# Designing a minibinder against a lipoate–protein ligase

A phenylalanine, set in a loop near an aspartate and a tyrosine, marked this site on lipoate–protein ligase from Methanosarcinales. The binder was a helical protein of 77 residues. All structures here were modeled, and every effect on binding is a prediction drawn from them.

Target sequence: MSRRIGLYKSRGGLIRCEVTLDRDRIRDIILSGDFFLYPEDALIHVTDALYGLSIRSREALVRAIENVYAEYGIISPGCEPADFVSAIRDAIKEENEGVTGEWMSGV

Starting binder: MSEEEFERRFEEIKERLYNVIRERAKESGLPVSDEEIEMYTNKIDRHYFPDIDHMEDNIEEKAEILVDFLKERLEKQ

At the start, binder Ile44, Lys62 and Leu66 lay against that phenylalanine, target Phe36. Binder His54 and Lys62 made polar contacts with target Asp34, and binder Tyr40 rested on target Tyr38. All substitutions were in the binder, and each variant was built on and compared with the baseline, the best design up to then.

## Variant 1: Y40F/D51H

Binder Tyr40 lay against target Tyr38 with a backbone hydrogen bond, while Asp51 only grazed target Leu14. The pair ranked better and became the baseline. Phe40 kept the tyrosine's contacts, and His51 reached target Arg16, Ser32 and Gly33, hydrogen-bonding to the serine. Binder His47 also gained backbone bonds to target Gly33 and Phe35, so closer engagement of this edge may explain the gain.

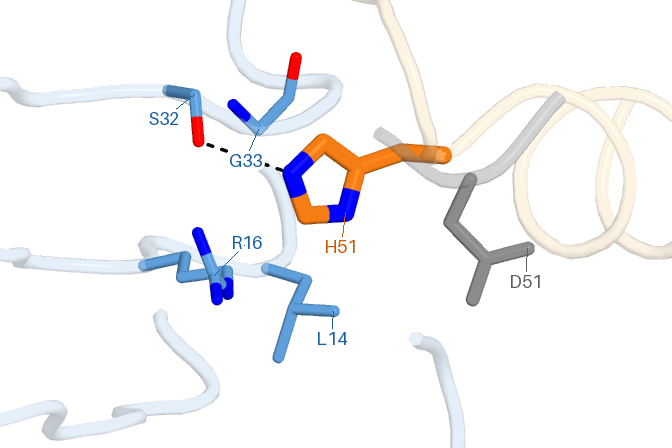
D51H near target Leu14, Arg16, Ser32 and Gly33, with the old binder overlaid on the new pose, the old side chain gray, the new one orange and target residues blue. Here and below, any dashes link polar atoms that lie close in one sampled model; the description keeps to bonds found in a majority of the models.

## Variant 2: M39K/K43N/H47P

Binder Met39 brushed target Tyr38, Lys43 leaned on it, and His47 touched target Ser32, Gly33, Phe35 and Leu43. The changes were predicted to boost binding and were kept. The pose shifted: Lys39 met Tyr38, Asn43 paired backbones with target Leu37, and Pro47 settled on target Asp34. Binder Phe40 left Tyr38 for target Phe36 and Pro77, and binder Leu17 joined it at Phe36, plausibly burying more nonpolar surface.

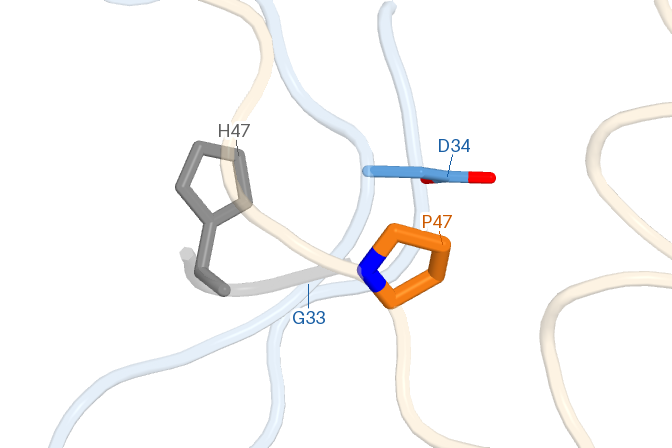
H47P near target Gly33 and Asp34, with the old binder overlaid on the new pose.

## Variant 3: F40M/M55V

Binder Phe40 now covered target Phe36, Ile75 and Pro77, and Met55 touched target Asp34. This variant ranked far worse. Val55 still reached Asp34, but Met40 held only a backbone hydrogen bond to target Tyr38. Losing the ring's nonpolar contacts was a likely cost, though neither substitution was tested alone.

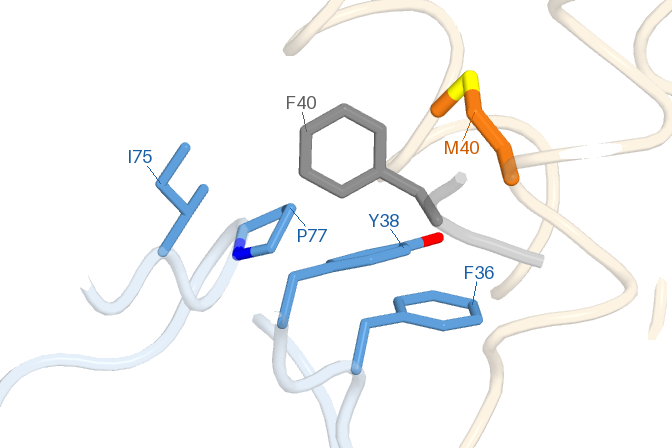
F40M beside target Phe36, Tyr38, Ile75 and Pro77.

## Variant 4: D45E/R46K/K62D

Binder Asp45 hydrogen-bonded to the backbone of target Gly33 and Phe35, Arg46 skimmed Gly33, and Lys62 hydrogen-bonded to target Gly12 and Asp34. Together the substitutions were predicted to be very harmful. No reliable bound arrangement emerged. Replacing a positive hydrogen-bond donor with an acid beside Asp34 was a plausible cause.

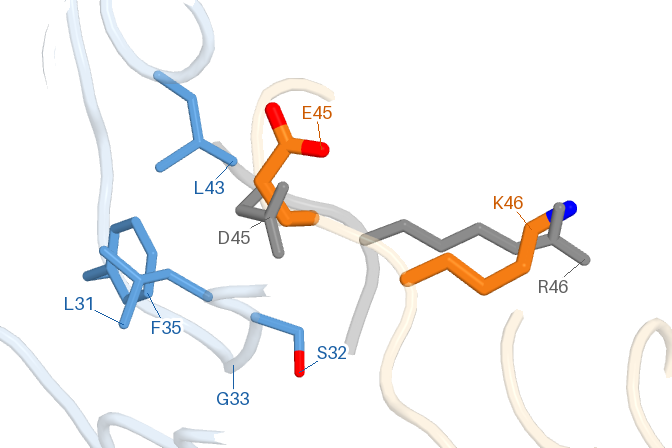
D45E/R46K with target Leu31, Ser32, Gly33, Phe35 and Leu43.

## Variant 5: D45P/I65V

Besides its hydrogen bonds, binder Asp45 touched target Ser32 and Phe35, while Ile65 lay against target Arg11 and Pro77. The result ranked better and replaced the baseline. Pro45 traded those bonds for nonpolar contact with target Phe35 and Leu43, and Val65 added target Gly12. Proline may have suited this greasy spot and stiffened the binder loop, but the credit belonged to the pair.

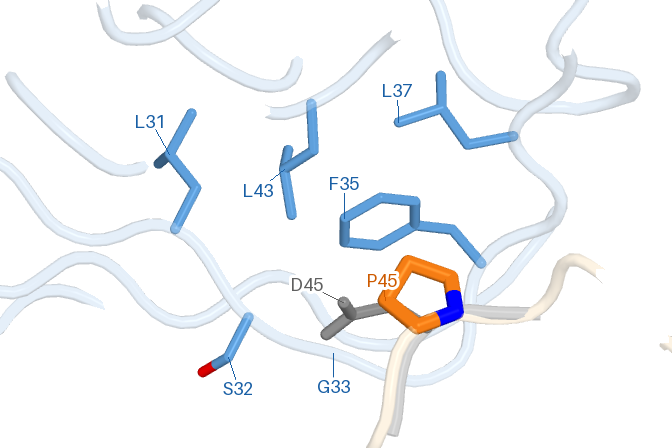
D45P among target Leu31, Ser32, Gly33, Phe35, Leu37 and Leu43.

## Variant 6: L17W/M55K

Binder Leu17 rested on target Phe36, and Met55 on target Asp34. Predicted binding diminished sharply, and the model found no dependable placement for the binder. Tryptophan may have crowded Phe36, or lysine may have fitted poorly despite its complementary charge.

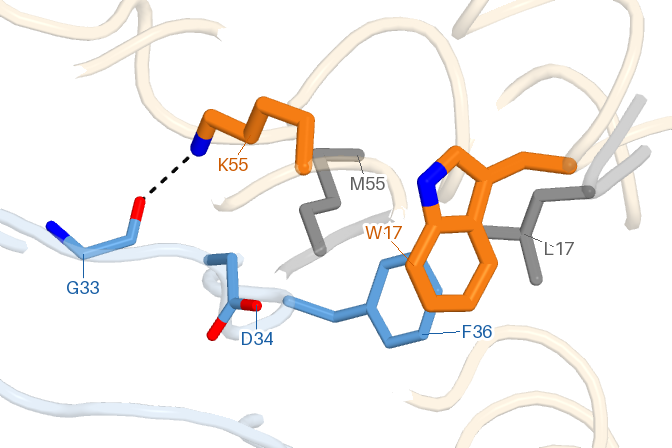
L17W/M55K near target Gly33, Asp34 and Phe36.

## Variant 7: F40L/I44V

Binder Phe40 spanned target Phe36, Ile75 and Pro77, while Ile44 bridged target Asp34 and Phe36. The smaller pair ranked far worse. Leu40 touched target Tyr38 instead, and Val44 kept only Phe36. New polar bonds from binder His54 and Lys62 to Asp34 apparently could not offset the thinner nonpolar cover.

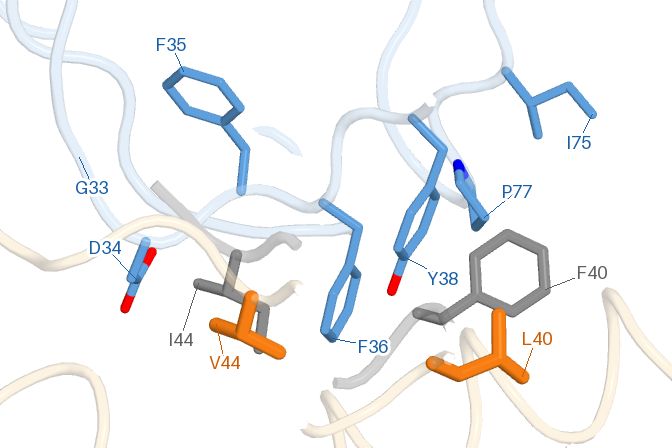
F40L/I44V with target Asp34, Phe35, Phe36, Tyr38, Ile75 and Pro77.

## Variant 8: F40W/L66A

Binder Phe40 and Leu66 both touched target Phe36 and Pro77. Changing them was predicted to diminish binding greatly. Trp40 gained target Tyr38 but lost Ile75, and Ala66 no longer reached Pro77. The larger ring probably failed to fill the space that leucine left.

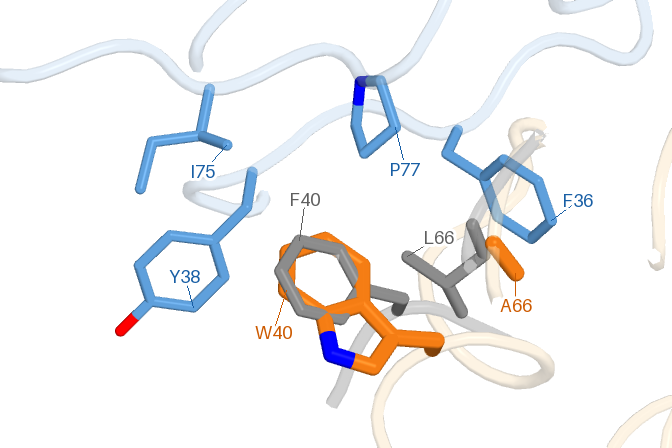
F40W/L66A around target Phe36, Tyr38, Ile75 and Pro77.

## Variant 9: I44Q/M55E

Binder Ile44 and Met55 flanked target Asp34, with Ile44 also touching target Phe36. The polar replacements ranked far worse. Gln44 retained only Phe36, Glu55 placed a negative charge close to Asp34, and binder Lys62 lost its bond to the target Gly12 backbone. Repulsion and burial of a polar group could both have contributed.

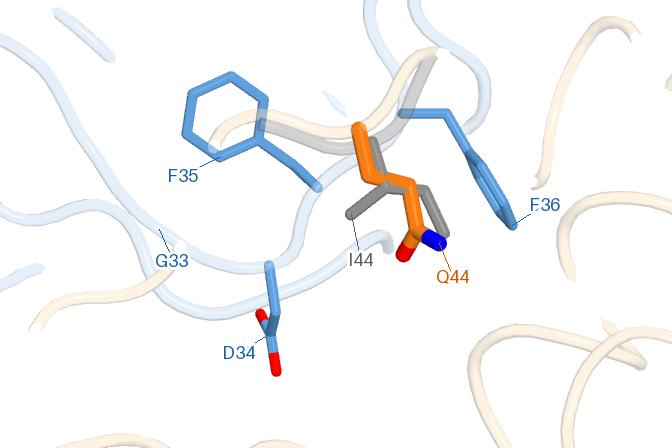
I44Q beside target Gly33, Asp34, Phe35 and Phe36.

## Variant 10: F40M/Y48L

Binder Phe40 sat on target Phe36, Ile75 and Pro77, and Tyr48 on target Arg16. The combination was predicted to be very harmful. Leu48 moved to target Ser32, Met40 again kept only a backbone bond to target Tyr38, and binder Leu17 left Phe36. This repetition of variant 3 strengthened the case for a ring at position 40.

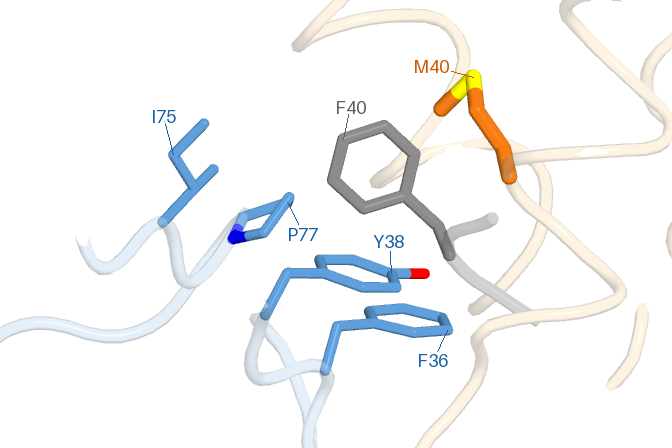
F40M with target Phe36, Tyr38, Ile75 and Pro77.

## Variant 11: I44T/Y48A/E61A

Binder Ile44 contacted target Asp34 and Phe36, Tyr48 lay on target Arg16, and Glu61 lightly brushed target Lys9 and Arg11. The variant ranked far worse. Neither alanine held a lasting contact, Thr44 lost Phe36, and binder Pro45 lost target Leu43. A smaller, more polar residue at 44 may have loosened the loop's fit.

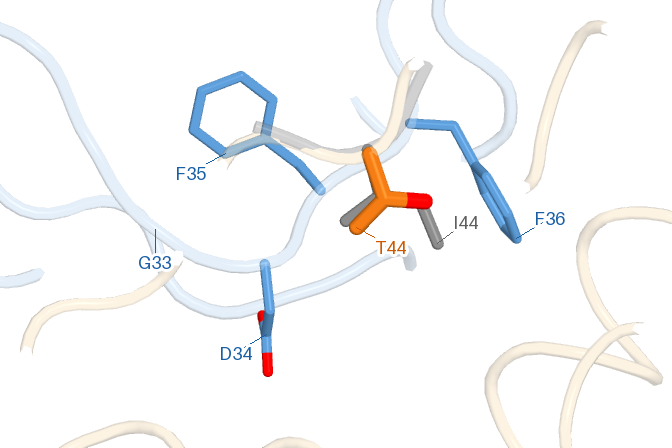
I44T near target Gly33, Asp34, Phe35 and Phe36.

## Variant 12: H51D/H54M/V65T

Binder His51 touched target Leu14 and Arg16, His54 grazed target Lys9, Leu14 and Asp34, and Val65 met target Arg11, Gly12 and Pro77. These changes ranked worse. Asp51 lost Arg16, Met54 rested on Leu14, and Thr65 hydrogen-bonded to Arg11 while leaving Gly12 and Pro77. The new bonds perhaps did not repay the lost contacts.

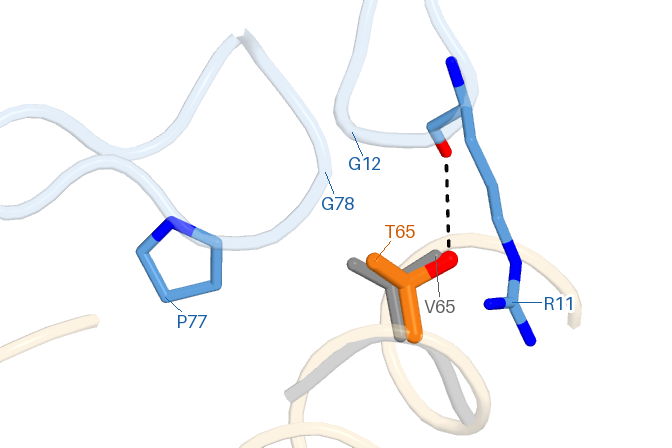
V65T beside target Arg11, Gly12, Pro77 and Gly78.

## Variant 13: I21T/R46G

Binder Ile21 made slight contact with target Phe36, as did Arg46 with target Ser32 and Gly33. The pair was predicted to be helpful and was carried forward. Thr21 had no regular partner, but Gly46 formed a backbone hydrogen bond with Gly33. Binder Ile44 also gained target Phe35, and His54 bonded to target Asp34. Glycine's flexibility may have let the loop sit closer.

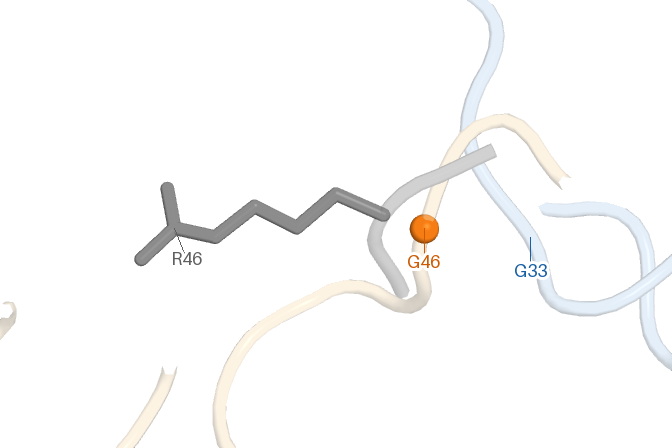
R46G next to target Gly33.

## Variant 14: Y48A/P50E/N58S

Binder Tyr48 lay on target Arg16, Pro50 had no consistent contact, and Asn58 skimmed target Lys9. This set ranked better and became the baseline. Ala48 and Glu50 only grazed Arg16, and Ser58 grazed target Asp34, so the contacts did not explain the gain. Y48A was tolerated here, which shifted suspicion in variant 11 toward the other substitutions.

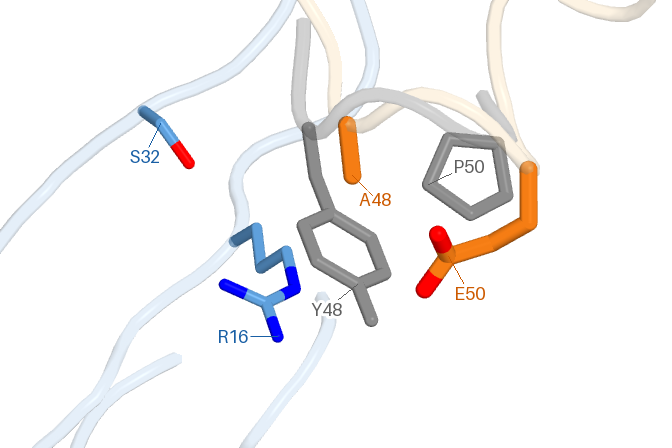
Y48A/P50E near target Arg16 and Ser32.

## Variant 15: V20A/H54A/M55F

Binder Val20 had no regular target partner, His54 hydrogen-bonded to target Asp34, and Met55 lay against it. The trio was predicted to diminish binding severely. Ala54 lost the bond and Phe55 stayed on Asp34, while binder Phe40 slipped off target Ile75 and Pro77. Added bulk at 55 or a cavity at 20 may have disturbed the fit.

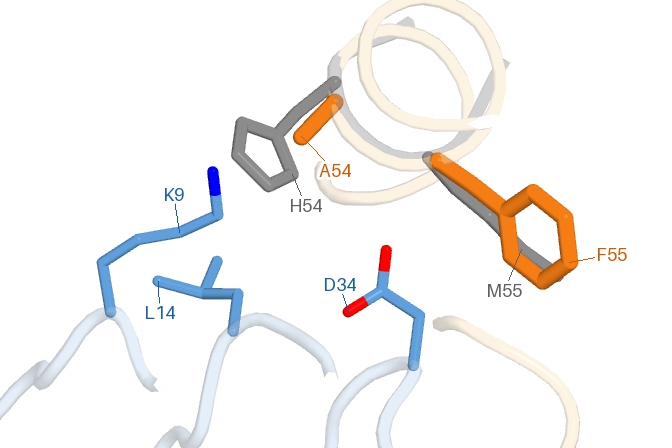
H54A/M55F with target Lys9, Leu14 and Asp34.

## Variant 16: F40Y/H54A

Binder Phe40 touched target Phe36, Tyr38, Ile75 and Pro77, and His54 bonded to target Asp34. The substitutions were predicted to be harmless, ranking about level, and the baseline stood. Tyr40 kept all but Phe36, and Ala54 lost steady contact. The histidine's bond thus seemed dispensable and unlikely to explain variant 15 alone.

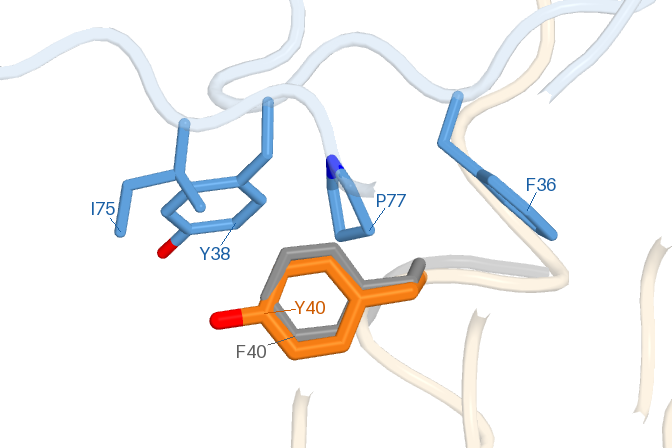
F40Y beside target Phe36, Tyr38, Ile75 and Pro77.

## The final design

Variant 14 was the overall best, ranking far better than the start, with a confidently predicted interface. It carried I21T/M39K/Y40F/K43N/D45P/R46G/H47P/Y48A/P50E/D51H/N58S/I65V.

Final binder: MSEEEFERRFEEIKERLYNVTRERAKESGLPVSDEEIEKFTNNIPGPAFEHIDHMEDSIEEKAEVLVDFLKERLEKQ

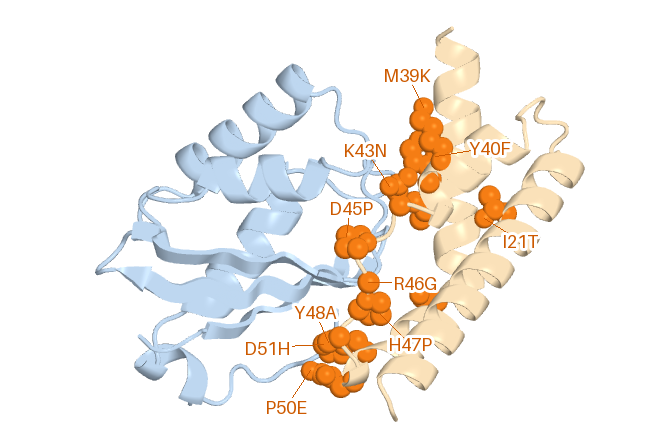
The final complex, with the target pale blue, the binder pale orange and side chains that differ from the start shown as orange spheres.

## What this target wants

The predictions favored nonpolar cover over target Phe36, Ile75 and Pro77, supplied by binder Leu17, Phe40, Ile44, Val65, Leu66 and Phe69. Phenylalanine or tyrosine suited position 40, and isoleucine suited 44. Along target Gly33 to Leu37, they favored a close-fitting loop, with backbone hydrogen bonds from binder Asn43 and Gly46 and prolines at 45 and 47. Target Asp34 was best partnered by binder Lys62, with Met55 alongside, while binder His51 covered target Leu7 and Leu14.

The models argued against acids near target Asp34, methionine, leucine or tryptophan at binder position 40, smaller or polar residues at 44, and replacing Met55. Because substitutions always came in groups, these preferences remain inferences. Added polar bonds did not rescue variants that lost nonpolar contact around target Phe36 and Pro77.